Engineer: The binder covers a largely helical surface, with hydrophobic patches and charged edges, on a eukaryotic subunit of the SCF E3 ubiquitin ligase complex.

The target sequence is: MANTTTASSEKSISITTSDGITMNVPRPVAERSILIKNLLEDLGGESEESIPIPNVNEAVMKKVLEWCEHHRSDPPATQDDDSDSRKKSTDIDEWDQKFMQVDQEMLFEIILAANYLDIKALLDVGCKTVANMIKGKSPDEIRKTFNIQNDFTPEEEEQIRRENEWAEDR

The starting minibinder, 79 residues long, is: QIKFRLGNLLFWFDDDKGSFAFSDDTDDEEEIDQLEKVATAILKRFYKDNYDKDVKIKVEKRKRKDGKTLLIAYVRVIN

Modelled complex:
Amino acid sequence: MANTTTASSEKSISITTSDGITMNVPRPVAERSILIKNLLEDLGGESEESIPIPNVNEAVMKKVLEWCEHHRSDPPATQDDDSDSRKKSTDIDEWDQKFMQVDQEMLFEIILAANYLDIKALLDVGCKTVANMIKGKSPDEIRKTFNIQNDFTPEEEEQIRRENEWAEDR
Amino acid sequence: QIKFRLGNLLFWFDDDKGSFAFSDDTDDEEEIDQLEKVATAILKRFYKDNYDKDVKIKVEKRKRKDGKTLLIAYVRVIN
């Protein structure tokens, strides 16, 4: 029992990132991703081939797996299945807050990866982090925080504005 | 009216109407679907946290004059 923490007794799986890097991941950590869990049940139940993850590079995957490892010890299904996720989604615990202290490009990549990998709790923490960054700020404060550039032509802006008025329809 | 960028997403907020647009370099339907879901999640959280409003999101794809694909998400407040 105590000597079973390596690959064969706590099963590890292999994933290959979008930039071609192979990573060995403990199965309980990897299965925090519903995408990977489903793939393991469908494709790799008997296969030891690496699972390709085409939309996430190694740098981003390392961050995601760090989060999954930290949350591996939480009682995720038993406690979170009591459906108090609304309470949890309004508070970001201290570890998650520190985890999200990354530059804005990495924050965006983590959010994209969490969505692709179907890691709902990580996606929620990421989206809450963005919402908190803009909460209660004036337009000038938000421009300074996010280094806003306007990539739209005047014609694109006019069309977006026109269609946005249409989208207010109830 | 508030605009901010997060990675390849450009968010555009109107105080009373709710809207945003974002840009990406892809015609890949899986990437487009992923960006739509992420933008939706961010917008839903933003409107709920800041305005206590629930929203629906509709996404549209357009080709920019430089050949890049523009994804535009339109926000409709439900309540």
């Amino acid at each position: 029992m105590a000597n079973t923490t390596t690959a064969s007794s706590e099963k590890s799986i292999s994933i290959t990132t979008s930039d071609g890097i192979t990573m060995n991941v403990p199965r309980p950590v990897a299965e925090r991703s519903i995408l990977i869990k489903n793939l393991l049940e469908d494709l790799g139940g008997e296969s030891e081939e690496s699972i390709p993850i085409p939309n996430v590079n190694e740098a981003v995957m390392k961050k995601v797996l760090e989060w999954c490892e930290h949350h591996r010890s939480d009682p995720p299904a038993t406690q979170d299945d009591d459906s108090d996720s609304r309470k949890k989604s309004t508070d970001i615990d201290e570890w998650d807050q520190k985890f999200m202290q990354v530059d804005q490009e990495m924050l965006f990549e983590i959010i994209l990866a969490a969505n692709y990998l179907d890691i709902k709790a990580l996606l929620d923490v990421g989206c809450k982090t963005v919402a908190n960054m803009i909460k209660g700020k004036s337009p000038d404060e938000i421009r300074k925080t996010f280094n806003i550039q306007n990539d739209f032509t005047p014609e694109e802006e006019e069309q977006i504005r026109r269609e946005n008025e249409w989208a207010e329809d109830r | 009216q508030i605009k901010f960028r997060l990675g390849n997403l450009l968010f555009w907020f109107d105080d009373d109407k709710g809207s945003f647009a974002f840009s990406d370099d892809t015609d890949d339907e899986e990437e487009i679907d992923q960006l739509e879901k992420v933008a939706t999640a961010i917008l839903k959280r933003f409107y709920k946290d800041n305005y206590d409003k629930d929203v629906k999101i509709k996404v549209e794809k357009r080709k920019r004059k430089d050949g890049k694909t523009l994804l535009i998400a339109y926000v409709r407040v439900i309540n």

How do they meet?

Analyst: All structures and binding outcomes here are computed, and none is measured. The binder's helix lies along target residues including Leu112, Asn115 and Cys127, while its five strands reach others, such as Ile134, Phe146 and Phe152. Every substitution is in the binder, and each design is compared with the reference, meaning the best design so far.

Engineer: Characterise the binding outcome of Phe20Arg.

Analyst: Predicted binding is greatly improved. On binder strand 3, Phe20 has no stable target contact, and Arg20 only grazes target Asn164. The binder shifts, bringing its Lys37 against target Asn115 and taking its Phe4 off target Ile148. Arginine may suit these polar surroundings better, though so faint a contact hardly explains the gain. This design becomes the reference.

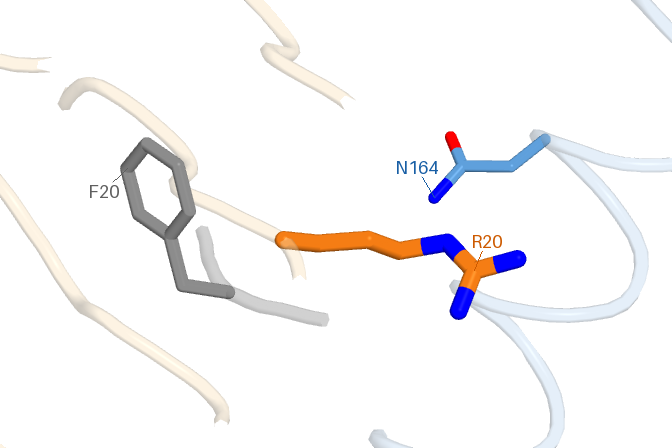
Phe20Arg beside target Asn164, with the old side chain gray, the new one orange and target residues blue. Dashes in these pictures mark polar contacts in a single prediction; the text goes by what most predictions agree on, which may be fewer bonds.

Engineer: Is Lys3Tyr + Arg5Lys + Asp49Ser worse at binding than the reference?

Analyst: Yes, it is predicted to be far worse. On strand 1, binder position 3 trades a salt bridge with target Glu157 for packing against target Ile148. Binder positions 5, on that strand, and 49, on the helix, make only glancing contacts before and after. The lost charge pair may matter, but the pose moves and no substitution is isolated.

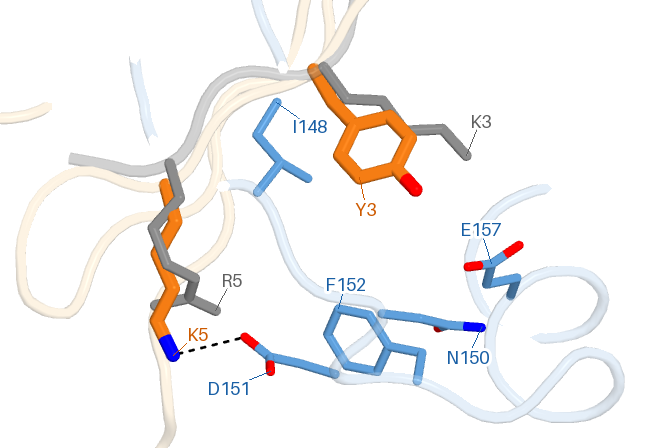
Lys3Tyr + Arg5Lys, with target Ile148, Asp151 and Glu157.

Engineer: Will the target be bound less tightly after Arg20Ile?

Analyst: Yes, much less tightly, by prediction. The light touch on target Asn164 disappears, and in the shifted pose binder Phe22 leaves target Ile160. Both isoleucine and phenylalanine fare far worse than arginine, suggesting that this strand position disfavors hydrophobic side chains. Arg20 stays.

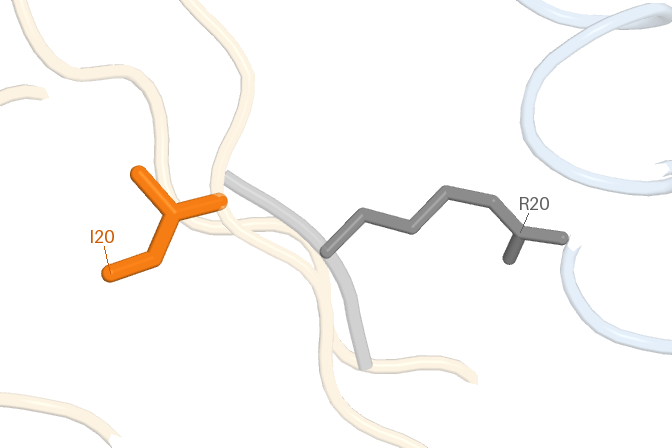
Arg20Ile, with the old binder laid onto the new pose and no target residue near enough to draw.

Engineer: Verdict on Phe4Leu + Leu10Asn + Glu30Phe?

Analyst: Strongly detrimental to modelled binding. Binder Phe4, on strand 1, nestles among target Val130, Ile134, Ile142 and Phe146, whereas leucine keeps only Phe146. On strand 2, binder position 10 gives up target Phe152 and merely brushes Gln149. The new Phe30 on the binder helix gains packing against target Asn55 and Tyr116. Thinner hydrophobic contact along the strands plausibly contributes to the loss.

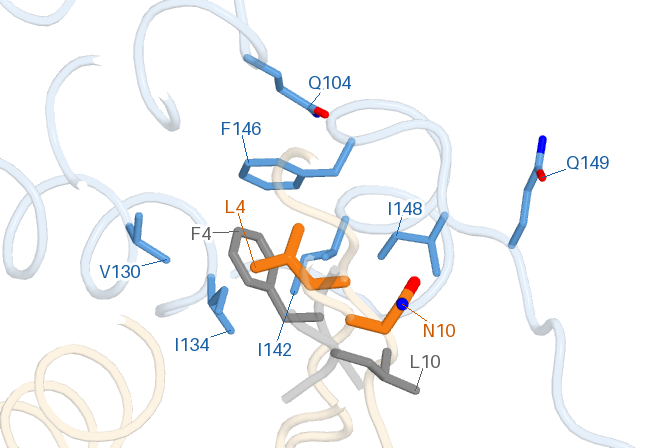
Phe4Leu + Leu10Asn, with target Val130, Ile134, Ile142, Phe146 and Gln149.

Engineer: Summarise the binding consequence of Gln34Lys.

Analyst: Sharply reduced binding is predicted. Gln34, on the binder helix, hydrogen-bonds to target Asn115 and the backbone of Leu112, and rests against Tyr116. Lysine replaces a neutral amide with a longer, charged group that cannot accept a hydrogen bond, which may not suit this site. The design has no reliable pose, so its contacts are unknown.

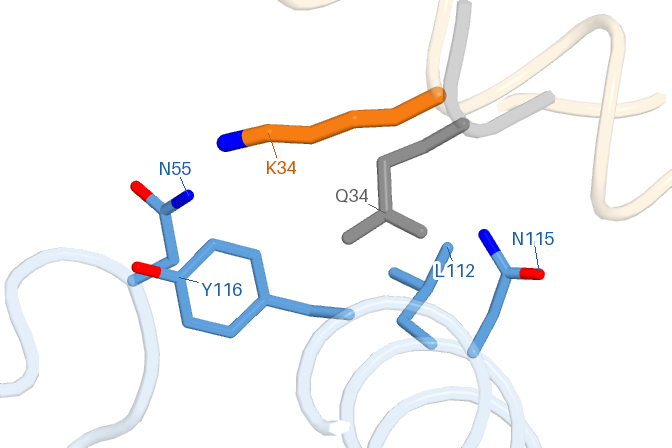
Gln34Lys, with target Leu112, Asn115 and Tyr116.

Engineer: How would Gly7Trp + Val38Ile + Lys58Glu change the interaction?

Analyst: It would be expected to weaken it greatly. Binder Gly7, in a loop, skims target Phe108, while tryptophan lies against target Arg143 and Phe152 in a different pose. Binder helix position 38 keeps target Ile111, Leu112 and Asn115, and position 58 on strand 4 has no lasting partner either way. A bulky loop residue may force the rearrangement, but its effect is not isolated.

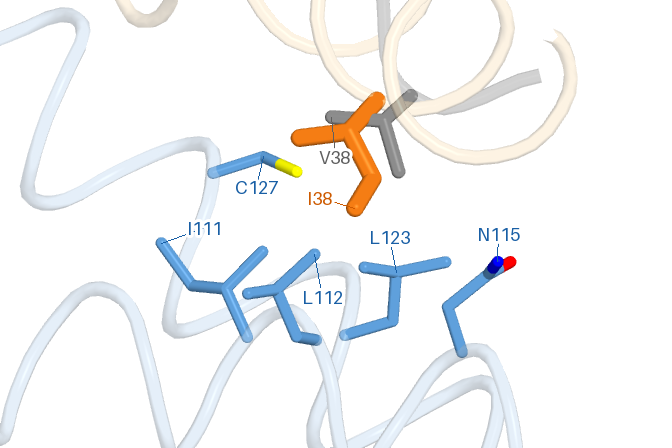
Val38Ile, with target Ile111, Leu112 and Asn115.

Engineer: Characterise the outcome of Lys3Arg + Leu10Glu + Arg62Glu.

Analyst: Computed binding improves. Yet all three strand positions lose contacts: binder position 3 its salt bridge to target Glu157, position 10 its packing against target Phe152, and position 62 its salt bridge to target Glu163. Binder Glu62 just reaches target Arg161. As the pose adjusts, binder Ile2 meets target Ile142 and binder Arg76 meets target Phe152, which may compensate. No single substitution can take the credit, and all three join Arg20 in the new reference.

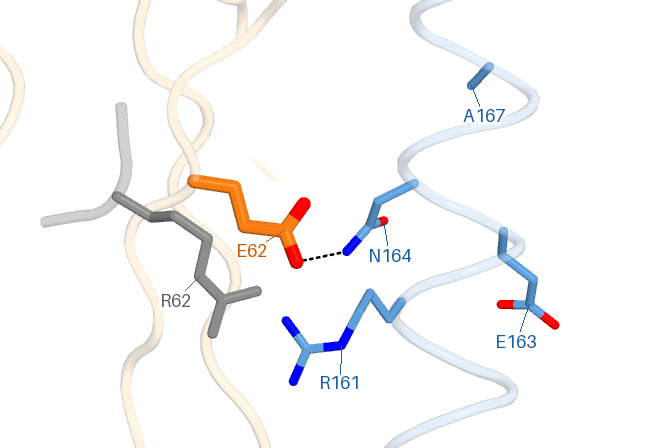
Arg62Glu, with target Arg161 and Glu163.

Engineer: Does Ile42Leu + Lys44Arg + Arg45Gln bind worse than that reference?

Analyst: Yes, far worse in the prediction. All three lie on the binder helix. Position 42 still contacts target Cys127 and Val130, and position 44 has no stable partner before or after. Position 45 keeps target Cys127 and Lys128 but loses its salt bridge to Asp124. The binder also shifts, parting its Phe4 from target Met133, so either charge or altered packing could be responsible.

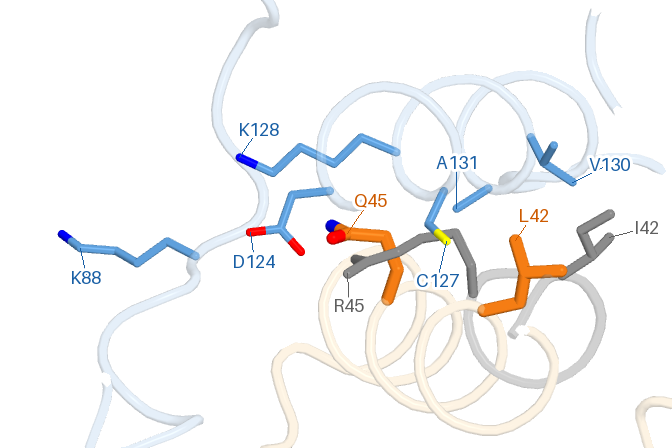
Arg45Gln + Ile42Leu, with target Asp124, Cys127, Lys128 and Val130.

Engineer: Will the target be held less tightly after Arg45Met?

Analyst: No, about equally tightly, as modelled. Methionine cannot form the salt bridge, but it lies against target Asp124, Cys127 and Lys128. A long side chain that packs well therefore seems sufficient here, and the lost charge alone is unlikely to explain the previous design. The reference keeps Arg45.

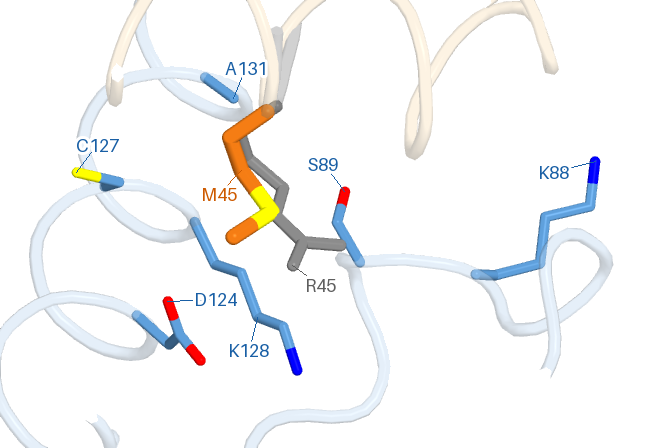
Arg45Met, with target Asp124, Cys127 and Lys128.

Engineer: What is the verdict on Gly7Val + Leu9Met + Lys53Trp?

Analyst: It is predicted to be highly detrimental. In the reference, binder Leu9 on strand 2 rests against target Phe108, which binder Gly7 grazes, while binder Lys53 sits in a loop without a steady partner. The design cannot be placed with confidence. Valine may strain a loop that needs glycine's flexibility, but the contacts cannot establish that.

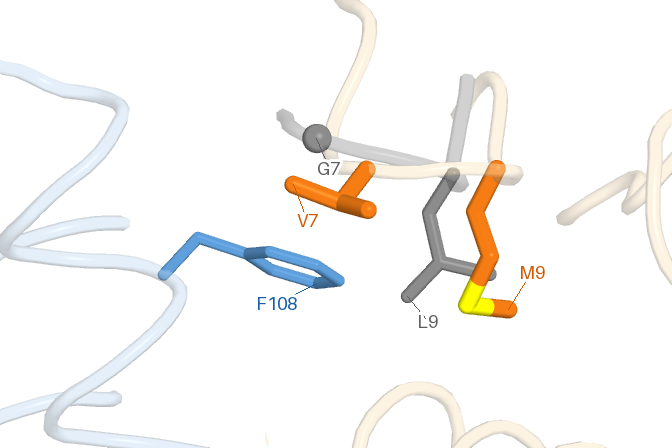
Gly7Val + Leu9Met near target Phe108, with the variant laid onto the earlier design's pose.

Engineer: Summarise what Leu6Phe + Ile42Leu + Arg45Gln does to binding.

Analyst: Predicted binding is reduced. On strand 1, binder Phe6 retains leucine's target partners, Phe108 and Val130, and adds Gln104, Leu107 and Ile111. Binder position 42 keeps its partners, while Gln45 swaps the salt bridge for a hydrogen bond to the backbone of target Lys87. More contacts thus need not mean a better design. Both designs containing Ile42Leu + Arg45Gln pull binder Ile2 off target Ser138 and binder Phe4 off target Met133, which casts suspicion on that pair.

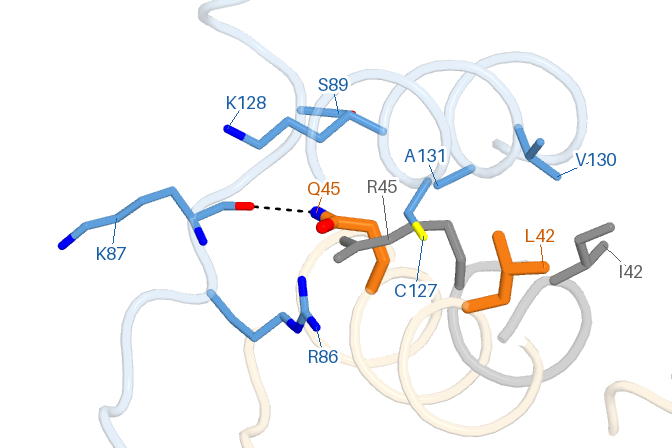
Arg45Gln + Ile42Leu, with target Lys87, Cys127, Val130 and Ala131.

Engineer: How would Leu9Asn + Asp15Glu + Glu30Leu affect the interaction?

Analyst: It would weaken it severely, according to the prediction. Binder Asp15, in a loop, has no persistent contact, and binder Glu30 only brushes target Asn55. Leu9Asn puts a polar amide where leucine covers target Phe108, a plausible cost, but no dependable pose emerges to confirm it.

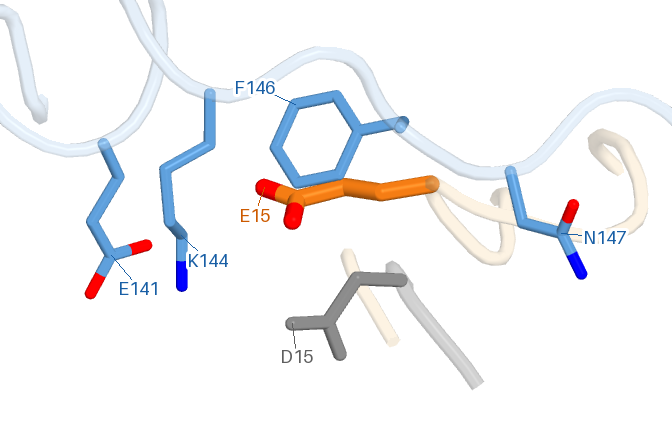
Asp15Glu near target Glu141, Lys144 and Phe146, with the variant laid onto the earlier design's pose.

Engineer: Characterise the binding outcome of Glu30Val alone.

Analyst: Modelled binding is badly impaired. The pose becomes uncertain, which glutamate's faint contact with target Asn55 does not explain. Valine, being branched near the backbone, may destabilise the binder helix. The designs carrying phenylalanine or leucine here also fare badly, so the charge may matter, although both include other substitutions.

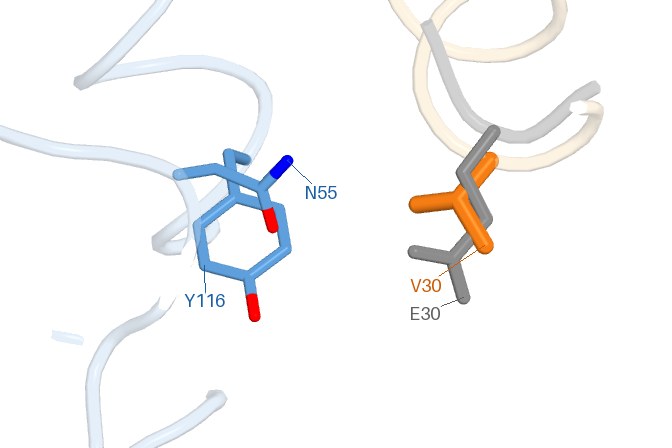
Glu30Val, with target Asn55 and Tyr116.

Engineer: Is Gln34Asn worse at binding than the reference?

Analyst: Yes, it is computed to be much worse. Asparagine keeps the hydrogen bond to the backbone of target Leu112 and adds one to Asn115, but no longer packs against Leu112. The binder shifts, separating its Ile2 from target Ser138 and its Arg76 from target Phe152. Taken with Gln34Lys, this suggests that the site needs both glutamine's amide and its reach.

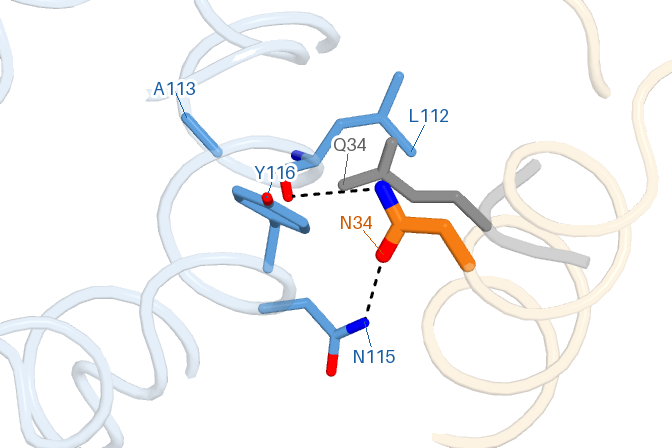
Gln34Asn, with target Leu112 and Asn115.

Engineer: Will binding be less tight after Arg5Tyr + Asp15Glu + Glu62Asp?

Analyst: Yes, far looser binding is expected. In the reference, binder Arg5 skims target Gln104, binder Glu62 skims target Arg161, and binder Asp15 has no regular partner. With such slight contacts before and no trustworthy pose after, the cause stays unclear.

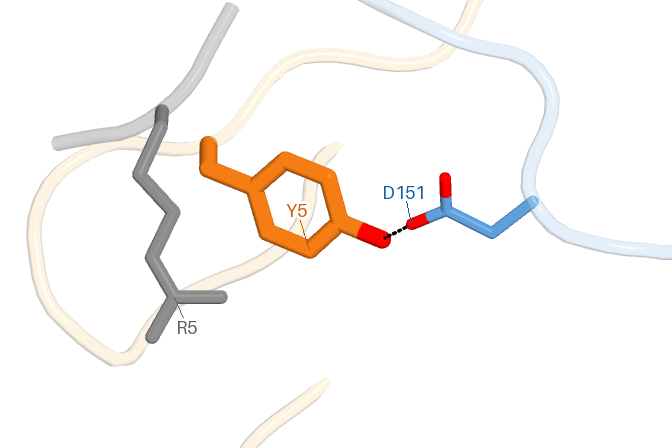
Arg5Tyr, with target Asp151.

Engineer: Verdict on Phe4Met?

Analyst: Very detrimental, by prediction. Binder Phe4 sits against target Met133, Ile134 and Lys137, whereas methionine meets Val130 and Phe146. The pose moves, and binder Ile42 loses target Cys127 and Val130. A broad, rigid ring may seat the binder in a way that a flexible chain cannot, consistent with the design containing Phe4Leu.

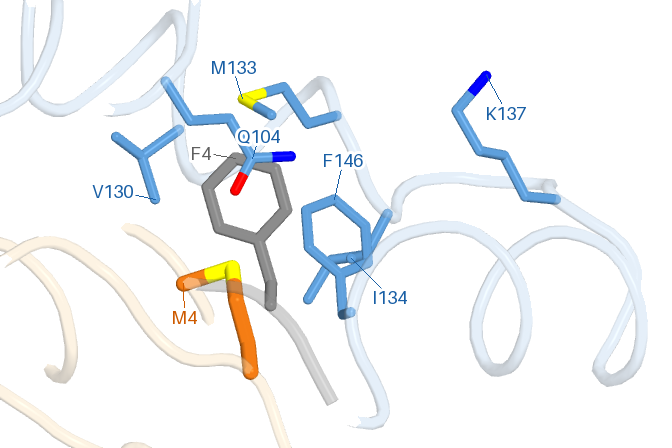
Phe4Met, with target Val130, Met133, Ile134, Lys137 and Phe146.

Engineer: Summarise the consequence of Phe46Leu + Tyr47Gln + Arg76Lys.

Analyst: Reduced binding is predicted. On the binder helix, position 46 keeps target Ala131 and Ile134 but exchanges Ile142 for Phe146, which binder Gln47 also contacts more closely than tyrosine does. On strand 5, binder Arg76 has a hydrogen bond to the backbone of target Asn150, a salt bridge to Asp151 and packing against Phe152, whereas lysine only grazes the first two. Losing arginine's flat, hydrogen-bonding head may be costly, though the pose shifts and the substitutions are not separated.

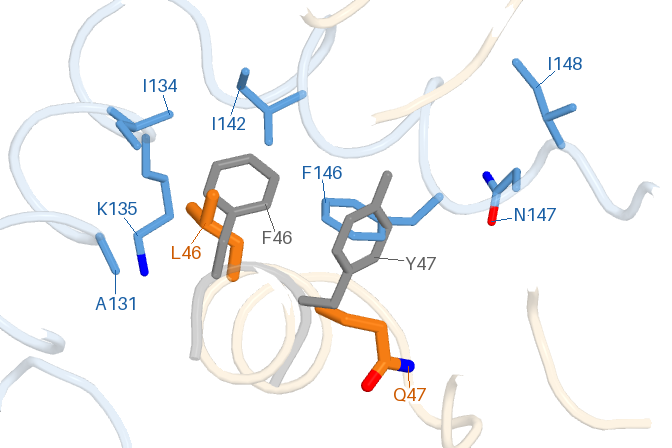
Phe46Leu + Tyr47Gln, with target Ala131, Ile134, Ile142 and Phe146.

Engineer: Which design is best overall?

Analyst: The one carrying Lys3Arg + Leu10Glu + Phe20Arg + Arg62Glu. It is predicted to bind far better than the start, with a confidently modelled interface.

Its sequence is: QIRFRLGNLEFWFDDDKGSRAFSDDTDDEEEIDQLEKVATAILKRFYKDNYDKDVKIKVEKEKRKDGKTLLIAYVRVIN

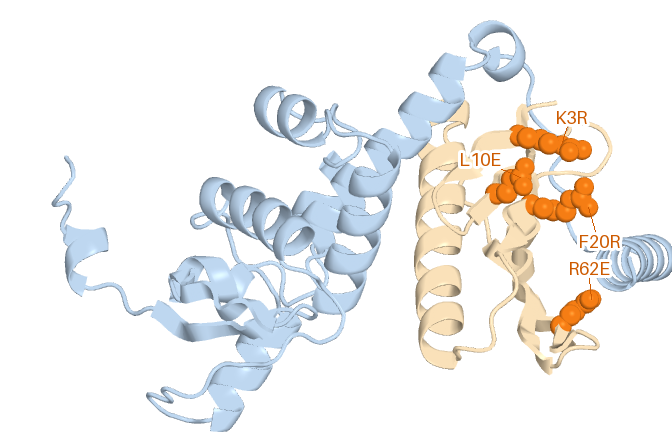
The whole final complex, with the target pale blue, the binder pale orange and side chains that differ from the start as orange spheres.

Engineer: What does this target want from a binder?

Analyst: The predictions favor hydrophobic cover for the target's helices. Binder Leu6, Leu9 and Leu35 cover target Phe108, binder Val38 and Ile42 meet target Ile111 and Cys127, and binder Phe4, Phe13 and Phe46 surround target Ile134. Single substitutions argue most clearly for an aromatic ring at binder position 4, glutamine at 34 to reach the backbone of target Leu112, and arginine over a hydrophobic residue at 20. Binder position 45 accepts long side chains, either arginine or methionine. Support for binder Gly7, Arg76 and the trio of Arg3, Glu10 and Glu62 comes only from combined substitutions.

In the binder, the predictions disfavor removing the ring at 4, lysine or asparagine at 34, valine and perhaps other hydrophobic residues at 30, and designs containing Ile42Leu + Arg45Gln. They favor judging the whole interface, since a contact gained locally often comes with a shifted pose and packing lost elsewhere.